Engineer: The target is a putative zinc- or iron-chelating domain-containing protein from an unclassified Variovorax.

Target sequence: MIWLQRAASAWARPLEDVGACRSGCAHCCHIAVTISRVEAARLARASGRSLNMPTHPVRLDALETEADVINAQETLQQLPTPSPCPFLVRETCSVYEHRPIACRVLVNLDDDDLLCRHAPTYSAEVPYADARAIKALALSAQASSEFADIRDFFPA

Starting minibinder: NISSYLKRQALSSTKSSQREIKRARKNPKTERTRRLLEVLEENLKINEEIIKFLIDYLDFPSRIFA

Predicted starting complex, target first:
């Protein structure tokens, strides 16, 4: 896990240098964040929060049909509650050094954070860096793990 | 099949990045735009190496080492 998180951060660094993302920014704490059970366990340990086992997690290695894949994709893209990320404390990430991969590779390439601040609509309006390759690598490396939104592992 | 899904996602990523690079080269408006183009070109190379790895090794025993 640590190597995957380091790879994600290294992948993002040059993009962050030209993008709008800055230290202390919390806009992405209001959108859907898919994490693995391994990442959730690390966050629970780092924060002291109780780990909830999601009722309907996705396991990529259990997908058999094209319909299964489509359903899993739709499940992982949905924000389960309107609440911000449970680790957003006083407008900062309380587990910043332990951020999941999804949070490390989400980079706004615009020249300011305006779209992030005013976007009730997600992803398609903000010019994010295209992270699908690095996300596919991370999912492939953890395909035997359970995946769900961070809010399903840590309900409010 | 999970391998096919992951390969399709990665391939779509590459095509999207190529379109952004072509668009930026036609109309470089600022120093930031030039710097963004340079970063995106290097990012495309990295993403292509990731896609090659996923295609070559996704269903191979490399999963045993994860």
């Amino acid at each position: 896990m640590i190597w995957l998180q380091r790879a994600a951060s290294a992948w993002a660094r040059p993009l962050e240098d030209v993008g709008a993302c800055r230290s202390g920014c919390a806009h992405c704490c209001h959108i859907a964040v898919t994490i693995s059970r391994v990442e959730a366990a690390r966050l629970a340990r780092a924060s002291g929060r109780s780990l909830n086992m999601p009722t309907h997690p996705v396991r990529l290695d259990a997908l058999e049909t094209e319909a299964d894949v489509i359903n899993a994709q739709e499940t992982l893209q949905q924000l389960p509650t309107p609440s911000p990320c449970p680790f957003l404390v006083r407008e900062t990430c309380s587990v910043y050094e332990h951020r999941p991969i999804a949070c490390r590779v989400l980079v706004n390439l615009d020249d300011d954070d305006l779209l992030c601040r005013h976007a009730p609509t997600y992803s398609a309006e903000v010019p994010y860096a295209d992270a699908r390759a690095i996300k596919a690598l991370a999912l492939s490396a953890q395909a035997s793990s359970e995946f769900a939104d961070i809010r399903d592992f840590f309900p409010a | 099949n999970i391998s096919s899904y992951l390969k399709r996602q990665a391939l779509s990523s590459t095509k999207s990045s190529q379109r952004e690079i072509k668009r930026a080269r036609k109309n470089p408006k600022t120093e930031r735009t030039r710097r963004l183009l340079e970063v995106l070109e290097e990012n495309l190379k990295i993403n292509e190496e990731i896609i090659k790895f996923l295609i070559d090794y996704l269903d191979f025993p490399s999963r045993i080492f994860a």

Analyst: Every structure and binding outcome here is computed, and none has experimental support.

Engineer: What does p.Val39Ala do to the binder?

Analyst: It is predicted to boost binding, so this design becomes the baseline. In the binder's second helix, alanine keeps valine's contacts with target Pro14, Leu15 and Val18. The smaller side chain may let the helix settle more comfortably. Elsewhere, binder Ile2 gains target Leu63 and Val69, though binder Ser13 loses its hydrogen bond to target Asp130.

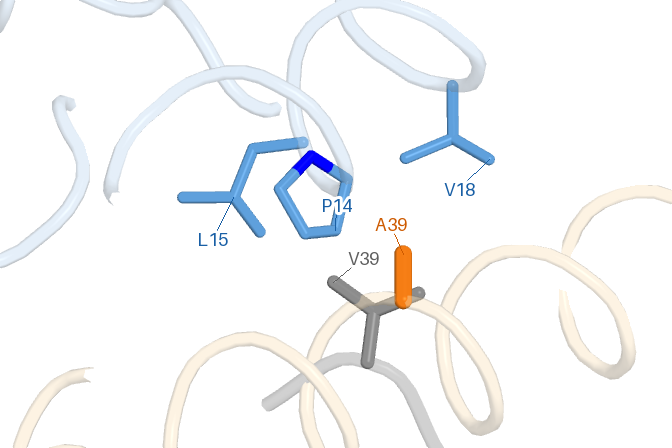
Binder p.Val39Ala beside target Pro14, Leu15 and Val18, with the old side chain gray, the new one orange and target residues blue. The close-ups each come from a single predicted structure, whose polar contacts are dashed; some don't hold up in repeat predictions, and the text doesn't count them.

Engineer: And p.Ala10Leu, in the first helix?

Analyst: Predicted binding diminishes sharply. Binder Ala10 rests against target Ala133, whereas the leucine design has no reliable docked arrangement. There is probably too little room for the larger side chain.

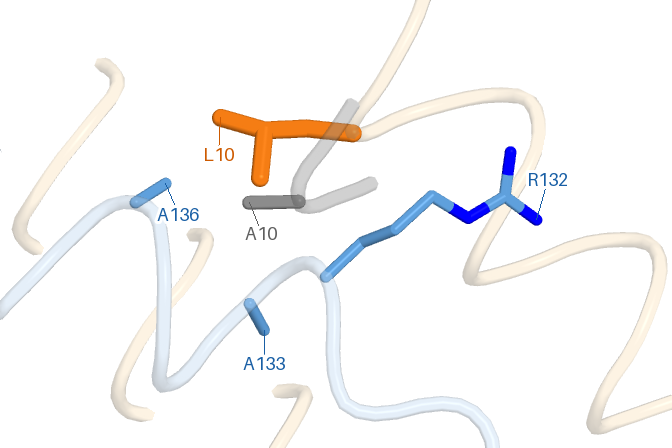
Binder p.Ala10Leu with target Arg132, Ala133 and Ala136.

Engineer: What about p.Leu6Lys?

Analyst: That is predicted to diminish binding greatly. Leu6, in the binder's first helix, lies against target Ala136, and with lysine the complex cannot be modelled confidently. A charge likely suits this nonpolar contact poorly.

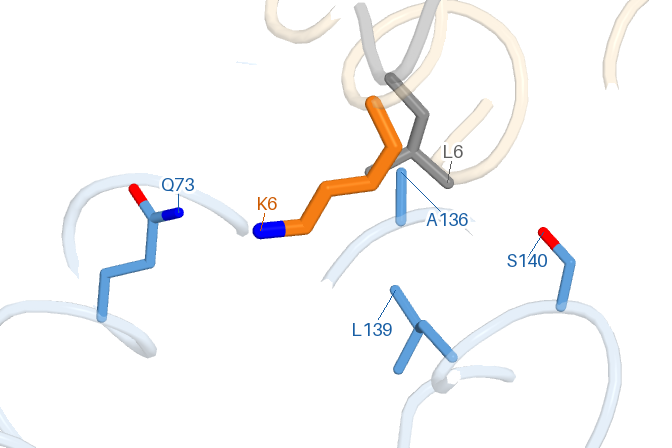
Binder p.Leu6Lys with target Gln73, Ala136, Leu139 and Ser140.

Engineer: How does p.Asn43Trp/p.Leu54Asn fare?

Analyst: The pair is predicted to diminish binding severely. In the baseline's second helix, Asn43 hydrogen-bonds to the backbone of target Trp11 and touches Leu15, while binder Leu54 covers target Ala136 and Leu137. No dependable pose emerges after the changes. Crowding by tryptophan or the loss of leucine's hydrophobic surface could be responsible, but their effects cannot be separated.

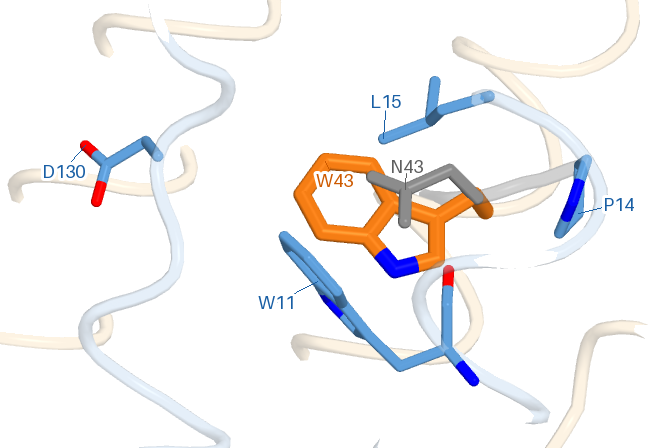
Binder p.Asn43Trp, overlaid on the baseline's pose, with target Trp11, Pro14, Leu15 and Asp130.

Engineer: What happens with p.Ser13Glu?

Analyst: Binding is expected to diminish by a wide margin. Ser13, in the binder's first helix, sits against target Asp130, and the glutamate design finds no convincing placement. A longer, negatively charged side chain would plausibly repel that aspartate.

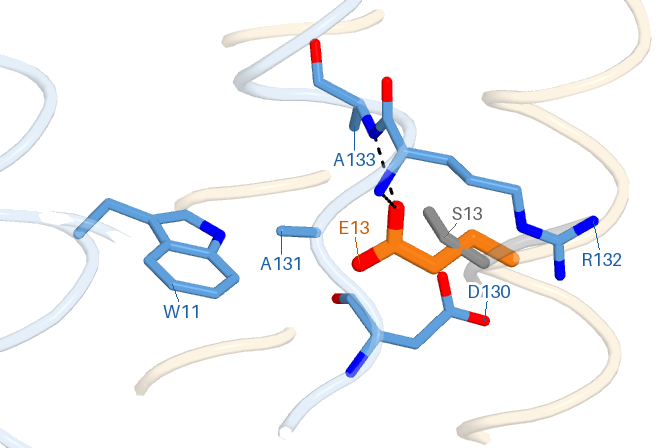
Binder p.Ser13Glu with target Trp11, Asp130, Arg132 and Ala133.

Engineer: Back at binder position 6, what does p.Leu6Asn do?

Analyst: It is predicted to diminish binding heavily. Asparagine still touches target Ala136 and adds a hydrogen bond to Ser140, while binder Ile2 loses target Leu63. Together with the lysine result, this suggests that the position needs hydrophobic character, which a new hydrogen bond does not replace.

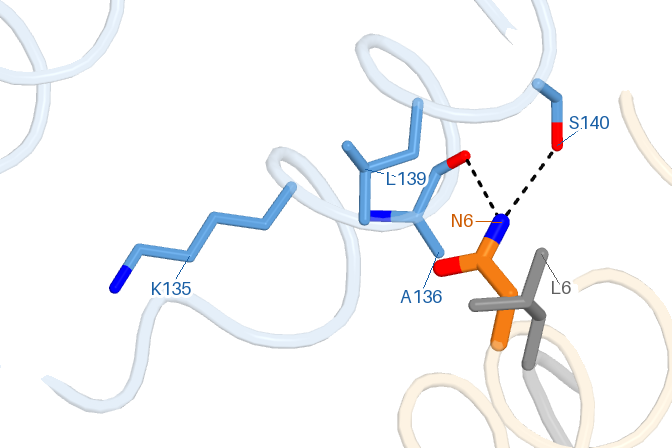
Binder p.Leu6Asn with target Lys135, Ala136, Leu139 and Ser140.

Engineer: And p.Ile64Leu?

Analyst: Predicted binding is essentially unchanged, and the baseline stays. Near the end of the binder's second helix, neither of these similar side chains makes lasting contact with the target.

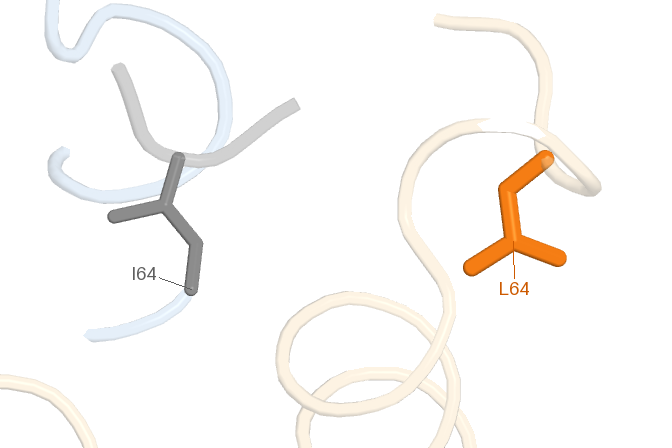
Binder p.Ile64Leu, with the old binder overlaid on the new pose and no target residue close enough to draw.

Engineer: What comes of p.Ser12Ile?

Analyst: The change is predicted to diminish binding. Ser12, in the binder's first helix, only grazes target Asp130 and Arg132, while isoleucine leans on Arg132. Binder Ser13 and Ser16 stop nestling against target Asp130, although Ser13 gains a hydrogen bond to it, and binder Ile46 loses target Pro14. The branched side chain may nudge the binder out of its fit at this polar patch.

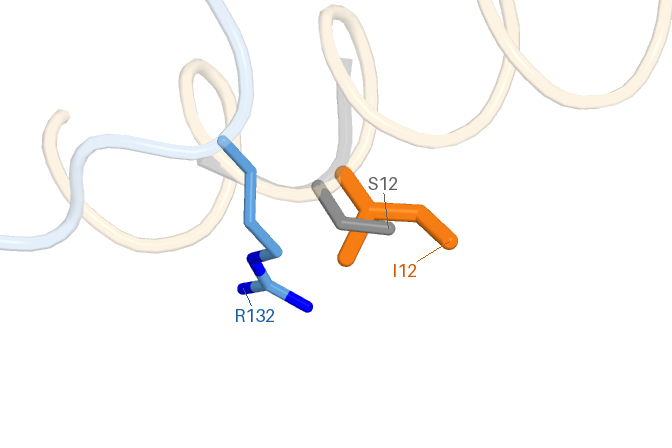
Binder p.Ser12Ile beside target Arg132.

Engineer: How about p.Ile51Phe, in the second helix?

Analyst: Here the prediction is diminished binding. Binder Ile51 touches target Ala133, but phenylalanine has no consistent partner on the target. Binder Ser16 and Ile46 also lose target Asp130 and Pro14, respectively. The rigid ring may be unable to fill the space that isoleucine occupies.

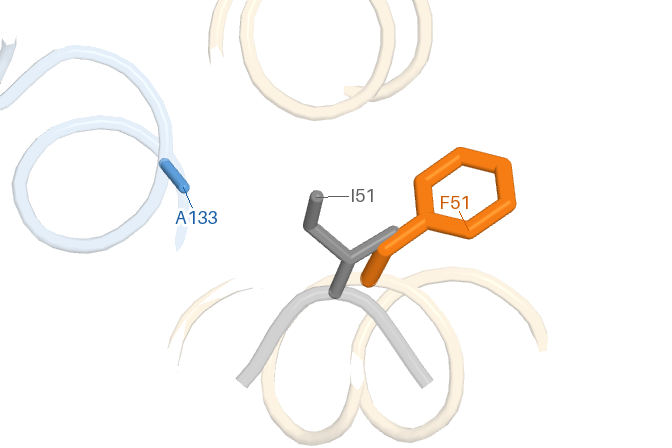
Binder p.Ile51Phe near target Ala133.

Engineer: What is the effect of p.Ile2Glu?

Analyst: It is predicted to diminish binding drastically. At the start of the binder's first helix, Ile2 tucks against target Leu63, Glu64 and Val69, and with glutamate the docking becomes uncertain. The change removes a hydrophobic side chain and brings a negative charge near target Glu64, and both are likely to be costly.

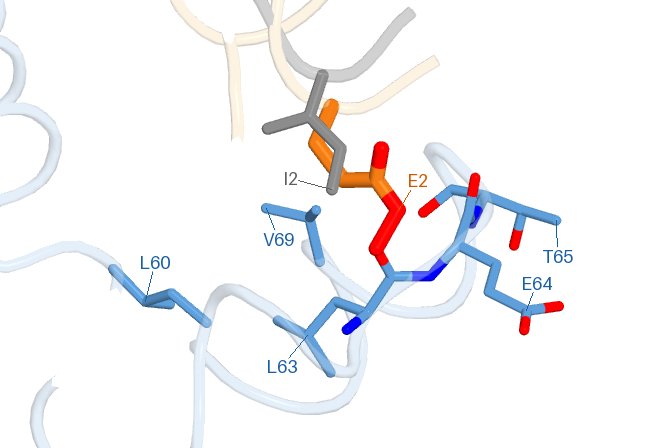
Binder p.Ile2Glu with target Leu60, Leu63, Glu64, Thr65 and Val69.

Engineer: And p.Arg32His/p.Ala66Ser?

Analyst: Together they are predicted to boost binding, and both enter the baseline. Arg32, in the binder's second helix, hydrogen-bonds to the backbone of target Val18, Leu109 and Asp110 and touches Asp111. Histidine keeps the Leu109 bond and fits against Val18 and Asp111, while binder Leu36 gains target Val18 and Leu109. The binder's terminal residue 66 stays off the interface as either alanine or serine. A snugger fit around the compact histidine is a plausible explanation, but neither change is assessed alone.

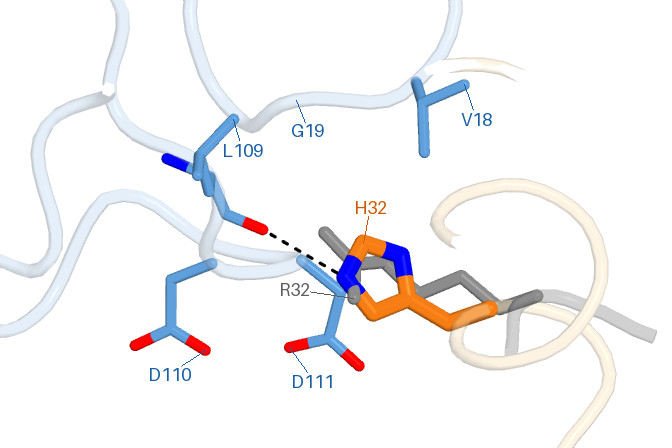
Binder p.Arg32His with target Val18, Gly19, Leu109, Asp110 and Asp111.

Engineer: What does p.Ile2Val do?

Analyst: It leaves predicted binding about level, so Ile2 stays. Valine keeps target Leu63, Glu64 and Val69, and trades Thr65 for Leu60. Unlike glutamate, it preserves the branched hydrophobic character that this site seems to need.

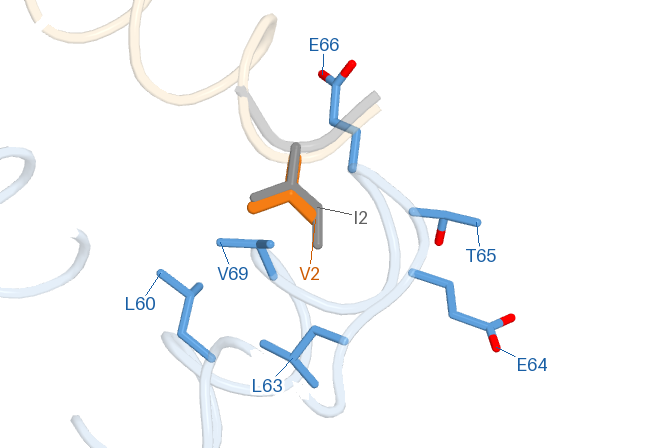
Binder p.Ile2Val with target Leu60, Leu63, Glu64, Thr65, Glu66 and Val69.

Engineer: What about p.Pro61Met?

Analyst: This one is predicted to boost binding, and the baseline takes it on. Neither residue, late in the binder's second helix, has a persistent target contact, so the contacts do not explain the gain. Removing proline could steady the helix, but that is conjecture.

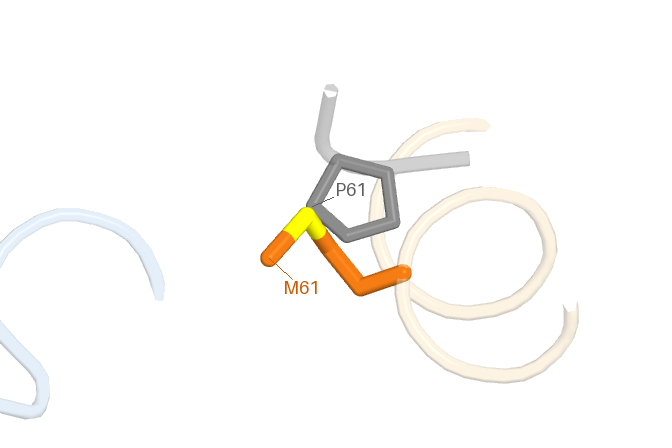
Binder p.Pro61Met, with no target residue close enough to draw.

Engineer: How does p.Asn1Ser/p.Ile2Val compare?

Analyst: Predicted binding holds roughly steady, and neither change is kept. The binder's first residue just brushes target Glu66 in either form. Valine loses target Leu63 but retains Leu60, Glu64, Thr65 and Val69, consistent with its being tolerated alone.

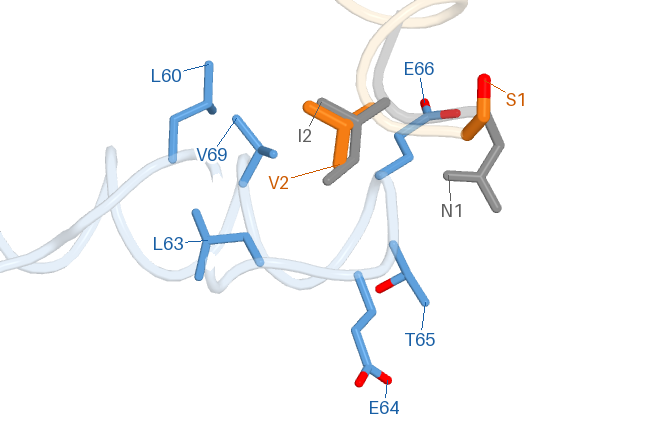
Binder p.Asn1Ser/p.Ile2Val with target Leu60, Leu63, Glu64, Thr65, Glu66 and Val69.

Engineer: And p.Asn47His?

Analyst: Binding is predicted to diminish. Asn47, in the binder's second helix, sits against target Trp11 and hydrogen-bonds to it. Histidine loses that bond and only skims target Trp11 and Ala133. Its ring probably cannot position a bonding partner the way asparagine's amide does.

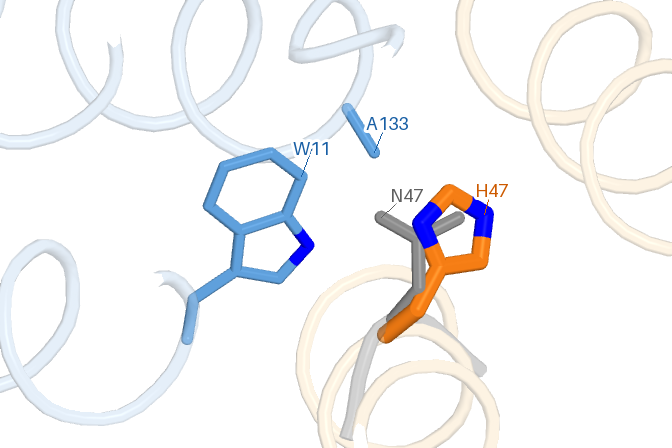
Binder p.Asn47His with target Trp11 and Ala133.

Engineer: What does p.Tyr57Leu bring?

Analyst: No clear shift in predicted binding, so the baseline keeps tyrosine. Tyr57, in the binder's second helix, touches target Ser140, and leucine reaches both Ser140 and Ala141. The aromatic ring and its hydroxyl appear dispensable here.

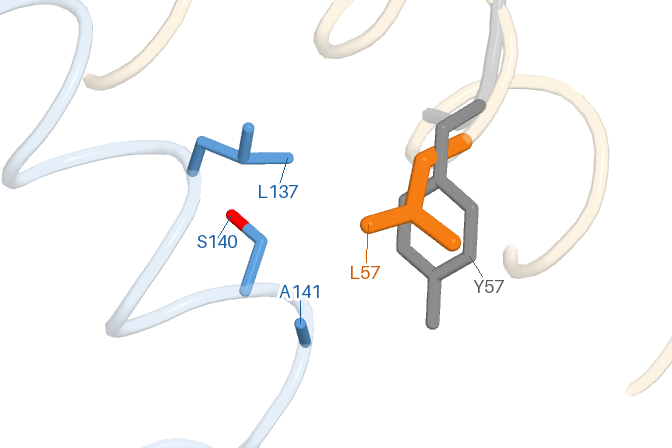
Binder p.Tyr57Leu with target Leu137, Ser140 and Ala141.

Engineer: Which design is best overall?

Analyst: The one carrying p.Arg32His/p.Val39Ala/p.Pro61Met/p.Ala66Ser. Its modelled interface is confident, and these changes together are predicted to boost binding greatly over the start.

Its sequence is: NISSYLKRQALSSTKSSQREIKRARKNPKTEHTRRLLEALEENLKINEEIIKFLIDYLDFMSRIFS

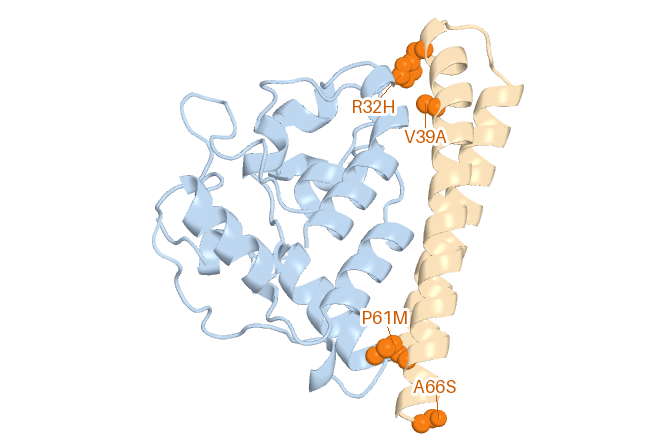
The whole final complex, with the target pale blue, the binder pale orange and side chains that differ from the start as orange spheres.

Engineer: What does this target want from a binder?

Analyst: Along the binder's first helix, the predictions favor isoleucine or valine at position 2, against the target surface from Leu60 to Val69, and leucine at 6, against target Ala136. They favor small side chains at binder positions 10, 12 and 13, facing target Ala133, Arg132 and Asp130.

Along the second helix, they favor alanine over valine at 39, against target Pro14, Leu15 and Val18, and asparagine at 47, bonded to target Trp11. Binder Asn43 also bonds to that tryptophan, and binder Ile50, Ile51, Phe53 and Leu54 cover the hydrophobic target patch from Ala133 to Leu137, though of these only Ile51 is changed alone. Histidine at binder position 32 is favored as part of a paired change, and methionine at 61 without an evident contact to explain it.

The predictions argue against an acidic residue at binder position 2 or 13, a charged or polar one at 6, added bulk at 10 or 12, and a ring at 47 or 51.